Reading the interface of a minibinder against E4 ORF4

The target is E4 ORF4, an adenovirus protein, and the binder is a helical chain of 83 residues.

Target sequence: MPLPLLPCPPVERDVSSCVAWLGLAYATVEETLLALRLRGINLSTSAENCLLGLREWLFRAYCKERYRRGDRRHRRHCWENTWFSYRKYLEIRSQLVCYGPEGEEIPVPAEPLPGVPTTAL

Starting binder: MESLIRRLAPYFSEEELEELRKASGSLRSFIAAVMIIYYKKAQERGIKFDKFFDFFDLYMESKSMSEEEFEELVEEAVKEAMK

Predicted starting complex, target first:
Amino acid sequence: MPLPLLPCPPVERDVSSCVAWLGLAYATVEETLLALRLRGINLSTSAENCLLGLREWLFRAYCKERYRRGDRRHRRHCWENTWFSYRKYLEIRSQLVCYGPEGEEIPVPAEPLPGVPTTAL
Amino acid sequence: MESLIRRLAPYFSEEELEELRKASGSLRSFIAAVMIIYYKKAQERGIKFDKFFDFFDLYMESKSMSEEEFEELVEEAVKEAMK
Repeated sequence: MPLPLLPCPPVERDVSSCVAWLGLAYATVEETLLALRLRGINLSTSAENCLLGLREWLFRAYCKERYRRGDRRHRRHCWENTWFSYRKYLEIRSQLVCYGPEGEEIPVPAEPLPGVPTTAL
Repeated sequence: MESLIRRLAPYFSEEELEELRKASGSLRSFIAAVMIIYYKKAQERGIKFDKFFDFFDLYMESKSMSEEEFEELVEEAVKEAMK
């Protein structure tokens, strides 16, 4: 089963679309962790902690911004935070070290990891 | 889930329906795929993301639902989102 694909954040600095992306990113990280577990793939402690930390940050950001009173002065900042989170997600994915059930190091399933856009545009 | 996908066919392209079929192995993965597709459609059309939050709530609660409850709620949410 391929890992879920995380699409690029919004191009426009619209708070609603940025908040939607934060929720999507949370779900994508959760589905990534689930897919690795179902395949019997273990992560290094460092990589797992980074993904769990990103997941927690995304959830808190989503909840905070979903109920925010629409401070338009922070639209650019919210948008910039979505792109920062996306780059951090890609960085974590590029540095993953995976282990099989007997502790053997295995290749990261990069080709079936849909979190990276294929276009690289 | 094949029954749900058939009922959702009027709202999605053939390519999108195929992505939903790939995700139909679990309720949570299915709604995550719906969220991705809806996010992309909303971006392309410049429409509001109000219904996205309903999909996110379904994602969070899907583990506690029967497949029948899930299918009803997803179909209703998609109908409202795609109006």

The site centers on a target helix running through A20, G23, L24, Y26, A27 and E31. Beside it lie the target's F59, Y62 and R66, and proline-rich loops around P7 and P117. The starting binder meets it mainly with helices 3 and 4. All structures and outcomes here are predictions, with no affinity measurements behind them. Each mutant is made from and compared with the reference, the best design so far.

Q: The binder's F53, on helix 4, rests against the target's V19, Y62 and R66. What does F53->H do?

A: It is predicted to strengthen binding, and this mutant becomes the reference. H53 keeps the contact with the target's R66, while the binder's M35 picks up the target's A27. A smaller, more polar ring may suit a spot beside a charged side chain, though the contacts alone do not explain the gain.

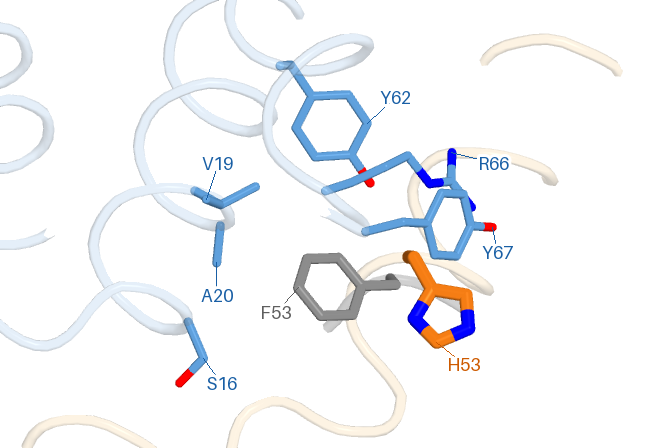
F53->H with the old side chain in gray, the new one in orange and the target in blue, including V19, Y62 and R66. Only one of the repeated predictions is pictured each time, with dashes for its possible hydrogen bonds; the text follows the consensus of the predictions, so the two can differ.

Q: In a binder loop, F49 lies against the target's S17 and A20. Does F49->Y make a difference?

A: Predicted binding is unchanged, so F49 stays. Tyrosine keeps those contacts and also reaches the target's S16. The shared ring probably does the work, with the hydroxyl adding little.

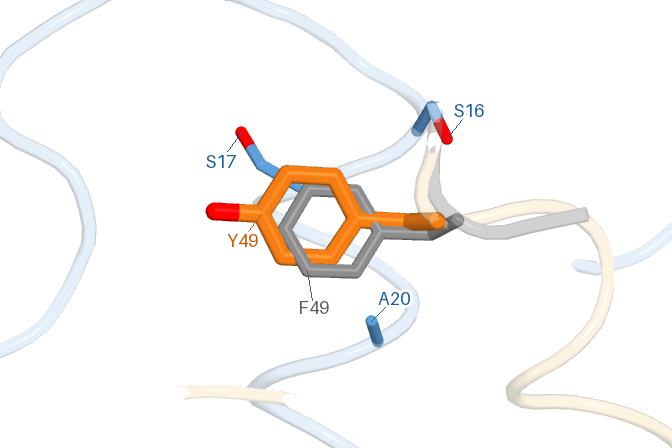
F49->Y with the target's S16, S17 and A20.

Q: I36, on the binder's helix 3, touches the target's L24. What happens with I36->Y?

A: Predicted binding stays about level, and I36 is retained. The larger ring reaches the target's P7 and V116 as well as L24. There seems to be room here, but filling it brings no clear benefit.

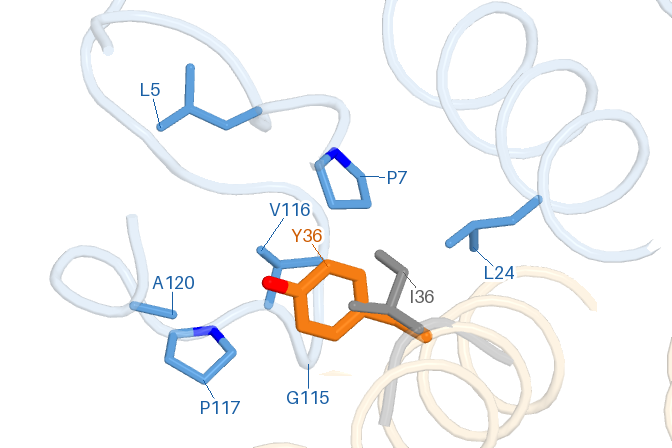
I36->Y with the target's P7, L24 and V116.

Q: The binder's F56, on helix 4, sits against the target's G23, Y26, F59 and Y62. How does F56->M fare?

A: Predicted binding is essentially unchanged, and F56 stays. Methionine loses the target's F59 but holds the rest. Elsewhere, the binder's I36 meets the target's T118 and T119, and the binder's Q43 hydrogen-bonds to the target's C8 backbone. A long, flexible nonpolar chain can apparently stand in for the ring.

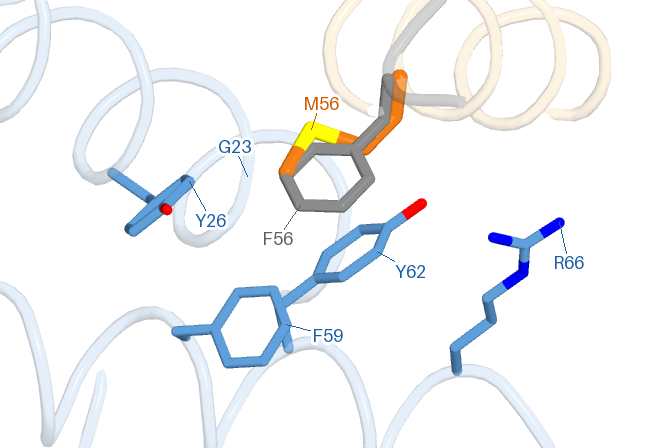
F56->M with the target's G23, Y26, F59 and Y62.

Q: R28, on the binder's helix 3, forms a salt bridge with the target's E31. What follows from reversing its charge with R28->D?

A: Predicted binding hardly moves, and R28 is kept. Aspartate puts a like charge near the target's E31, and the binder's S29 loses its hydrogen bond to that glutamate. However, the binder's K63 gains a salt bridge with the target's E30, which may offset the cost.

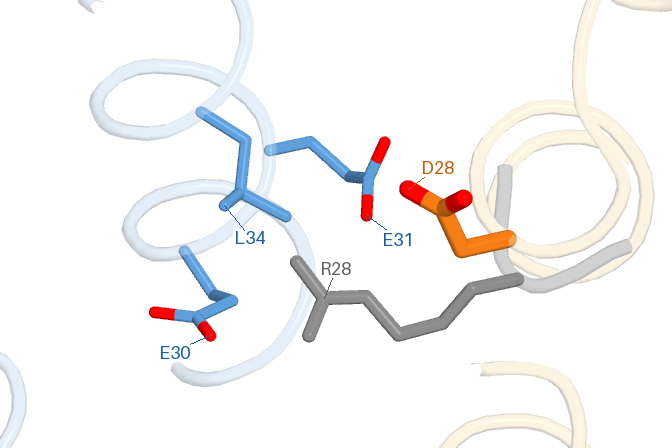
R28->D with the target's E30, E31 and L34.

Q: The binder's D57, on helix 4, pairs with the target's R66. What comes of D57->E, which keeps the charge?

A: This substitution is predicted to weaken binding, so D57 remains. The salt bridge survives, leaving no obvious explanation in the contacts. Perhaps the longer side chain gives up more freedom to make the same pairing.

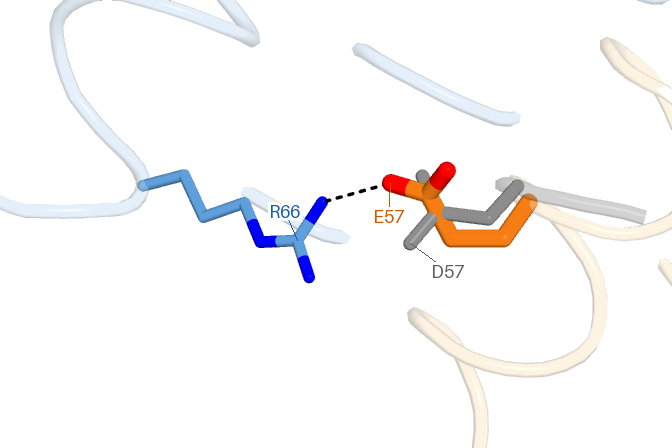
D57->E with the target's R66.

Q: K22, on the binder's helix 2, has no consistent contact with the target. What about K22->R?

A: It is predicted to boost binding, and the mutant becomes the reference, carrying both H53 and R22. Arginine hydrogen-bonds to the target's V116 backbone, and the binder's S29 now rests against the target's G115. Arginine's reach and broad hydrogen-bonding tip probably help it hold this loop.

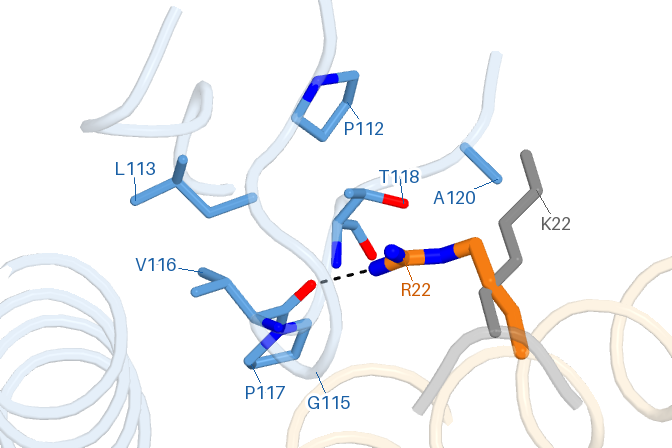
K22->R with the target's G115, V116, P117 and T118.

Q: Also on the binder's helix 2, E19 only grazes the target's T118. What is the effect of E19->R?

A: Predicted binding is sharply reduced, and E19 stays. The arginine finds no lasting partner on the target. The binder's S29 and A32 lose the target's G115 and P117, despite new contacts from the binder's A32 and K63 to the target's E31 and E30. The effect looks indirect: a positive charge near the binder's R22 may unsettle its hold on the loop.

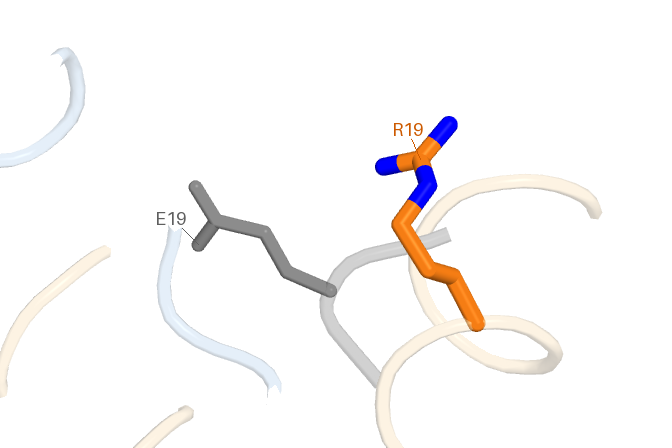
E19->R, with the old binder laid onto the new pose and no target residue close enough to draw.

Q: The binder's K40, on helix 3, hydrogen-bonds to the target's T119 backbone. Where does K40->E lead?

A: It is predicted to diminish binding, so K40 is retained. Glutamate merely brushes the target's P7 and A120. Binder contacts with the target's G23, G115 and P117 disappear, while others form with Y26, E31 and L34. Glutamate cannot donate a hydrogen bond as lysine does, which may loosen the loop side of the interface.

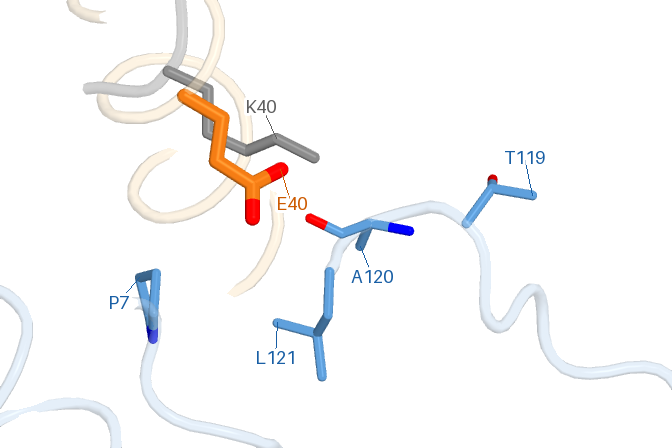
K40->E with the target's P7, T119 and A120.

Q: Y39, on the binder's helix 3, nestles among the target's P7, P10, A20, W21 and L24 and hydrogen-bonds to its C8 backbone. What does removing the hydroxyl with Y39->F do?

A: Predicted binding is about the same, and Y39 stays. Phenylalanine gives up the hydrogen bond and the target's P10 but keeps P7, A20, W21 and L24. The hydroxyl appears dispensable.

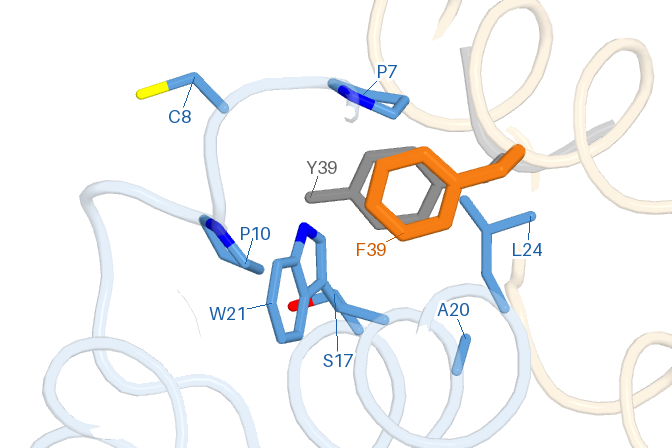
Y39->F with the target's P7, C8, P10, W21 and L24.

Q: Starting again from the binder's Y39 in that pocket, what does Y39->I do?

A: It is predicted to weaken binding greatly, and tyrosine is kept. Isoleucine reaches only the target's A20 and L24, and the binder's M35 and S29 also lose contacts. Since phenylalanine is tolerated, the likely need is a ring that extends to the target's P7 and W21.

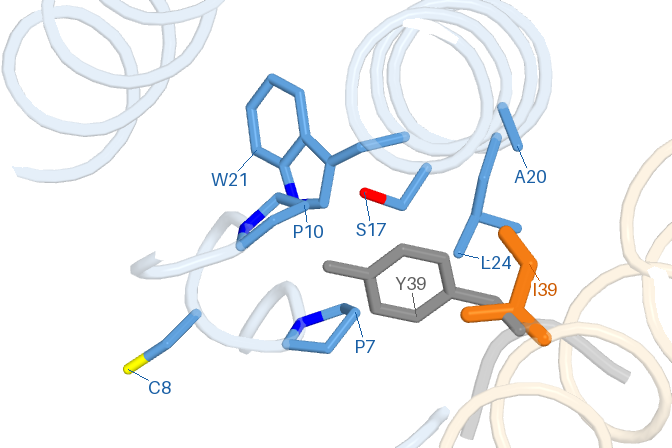
Y39->I with the target's P7, A20, W21 and L24.

Q: The binder's Y59, on helix 4, covers the target's Y26, A27, E30 and E31 and hydrogen-bonds to E31. With those acids nearby, how does Y59->K do?

A: Predicted binding is greatly reduced, so Y59 remains. The mutant cannot be placed on the target with confidence, and no new contacts can be read from it. A plausible inference is that a positive charge cannot replace the ring's broad packing surface.

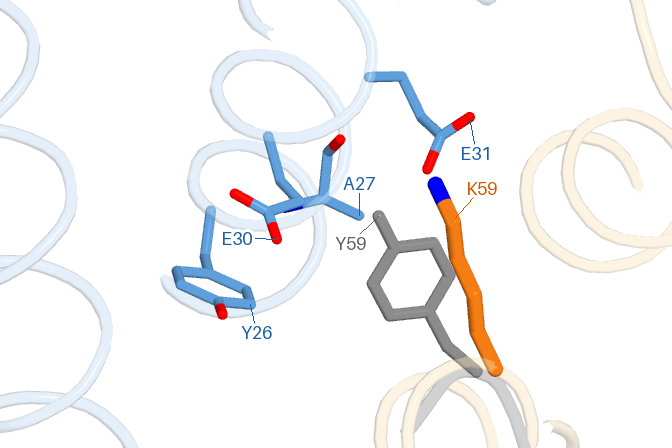
Y59->K, with the mutant laid onto the earlier design's pose beside the target's Y26, A27, E30 and E31.

Q: Back at the binder's F56, which touches the target's G23, Y26, F59 and Y62, what is the result of F56->I?

A: Predicted binding is reduced, and F56 stays. Isoleucine retains only the target's G23 and Y62, and the binder's A32, M35 and Y39 each shed some packing. The tolerated methionine also misses the target's F59 but still reaches Y26, so isoleucine's shorter, branched shape may be the problem.

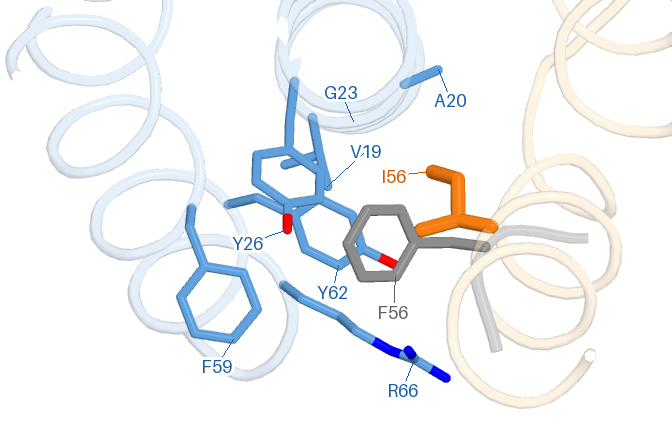
F56->I with the target's G23, Y26, F59 and Y62.

Q: F52, on the binder's helix 4, contacts the target's A20, G23, L24 and Y62. What happens when F52->A trims it to a methyl group?

A: Predicted binding is roughly unchanged, and F52 is retained. Alanine touches only the target's A20, and the binder's S29 loses its hydrogen bonds. The contacts do not explain why so much can go at so little apparent cost.

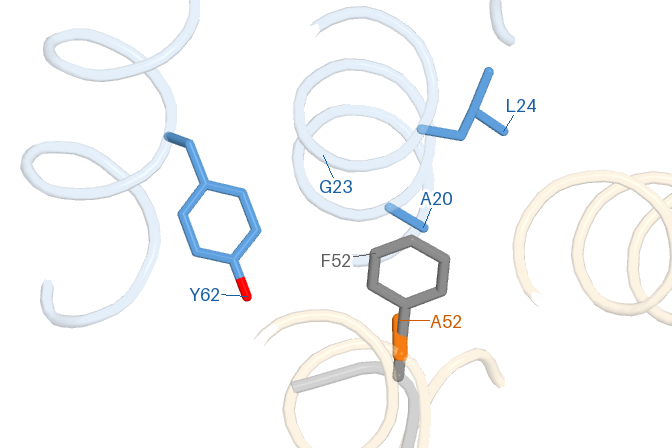
F52->A with the target's A20, G23, L24 and Y62.

Q: The binder's A32, on helix 3, lies against the target's P117. What does A32->R bring?

A: It is predicted to diminish binding severely, so A32 stays. Arginine hydrogen-bonds to the target's T28 and L5 backbone and lies along its A27, T28 and E31. Yet contact with the target's P117 is gone, and the binder's S29 lets go of the target's G115. The bulk probably pushes binder and loop apart.

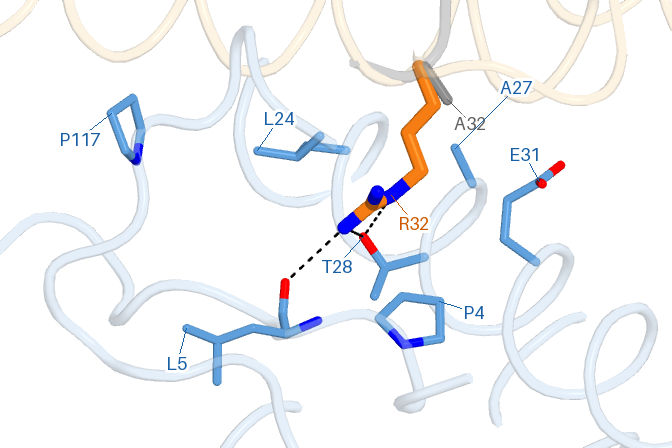
A32->R with the target's L5, T28, E31 and P117.

Q: S29, on the binder's helix 3, hydrogen-bonds to the target's E31 and G115 backbone and rests against G115. How does S29->A turn out?

A: Predicted binding holds steady, and S29 is kept. Alanine still touches the target's G115, but the serine's hydrogen bonds vanish, as does the one from the binder's K40 to the target's T119. A close fit may matter more here than the hydroxyl.

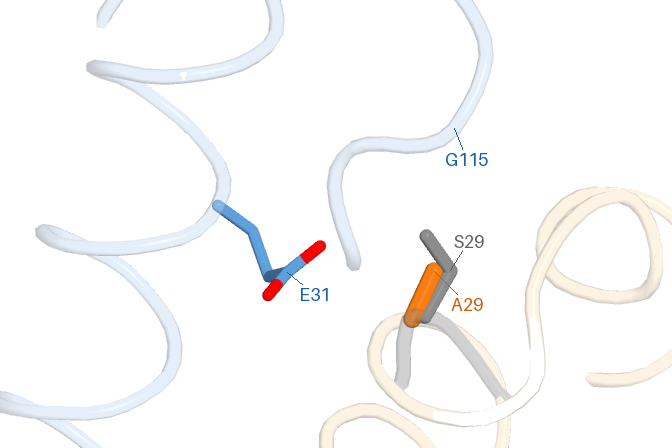
S29->A with the target's E31 and G115.

The best design overall carries F53->H and K22->R and is predicted to bind far better than the start. In its confidently modelled interface, the binder's H53 also hydrogen-bonds to the target's Y62.

Final binder: MESLIRRLAPYFSEEELEELRRASGSLRSFIAAVMIIYYKKAQERGIKFDKFHDFFDLYMESKSMSEEEFEELVEEAVKEAMK

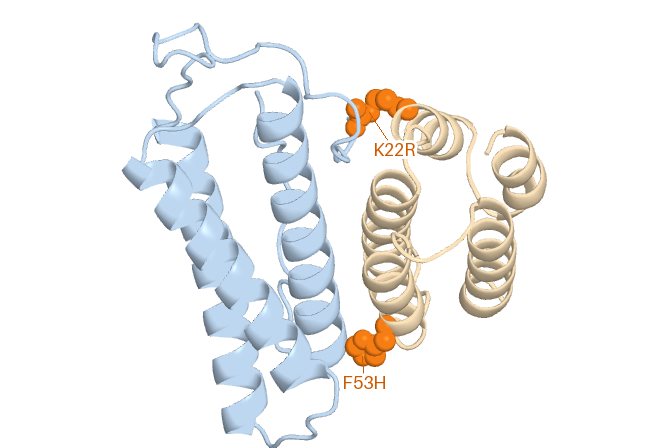
The whole final complex, with the target in pale blue, the binder in pale orange and the changed side chains as orange spheres.

What does this target want from a binder? The predictions favor an aromatic ring at binder position 39, reaching the target's P7 and W21, and tyrosine at binder position 59, over the target's Y26 through E31. Binder position 56 does best with a nonpolar side chain that reaches the target's Y26, either phenylalanine or methionine. Beside the target's R66, they favor binder H53 and the short acid D57. Along the target's G115 to T119 loop, they favor binder R22, K40 and a small residue at 32, with binder E19 left in place.

Binder positions 28, 29, 36, 49 and 52 each tolerate the one alternative tried. The predictions argue against isoleucine at binder position 39 or 56, lysine at 59, arginine at 19 or 32, and glutamate at 40 or 57.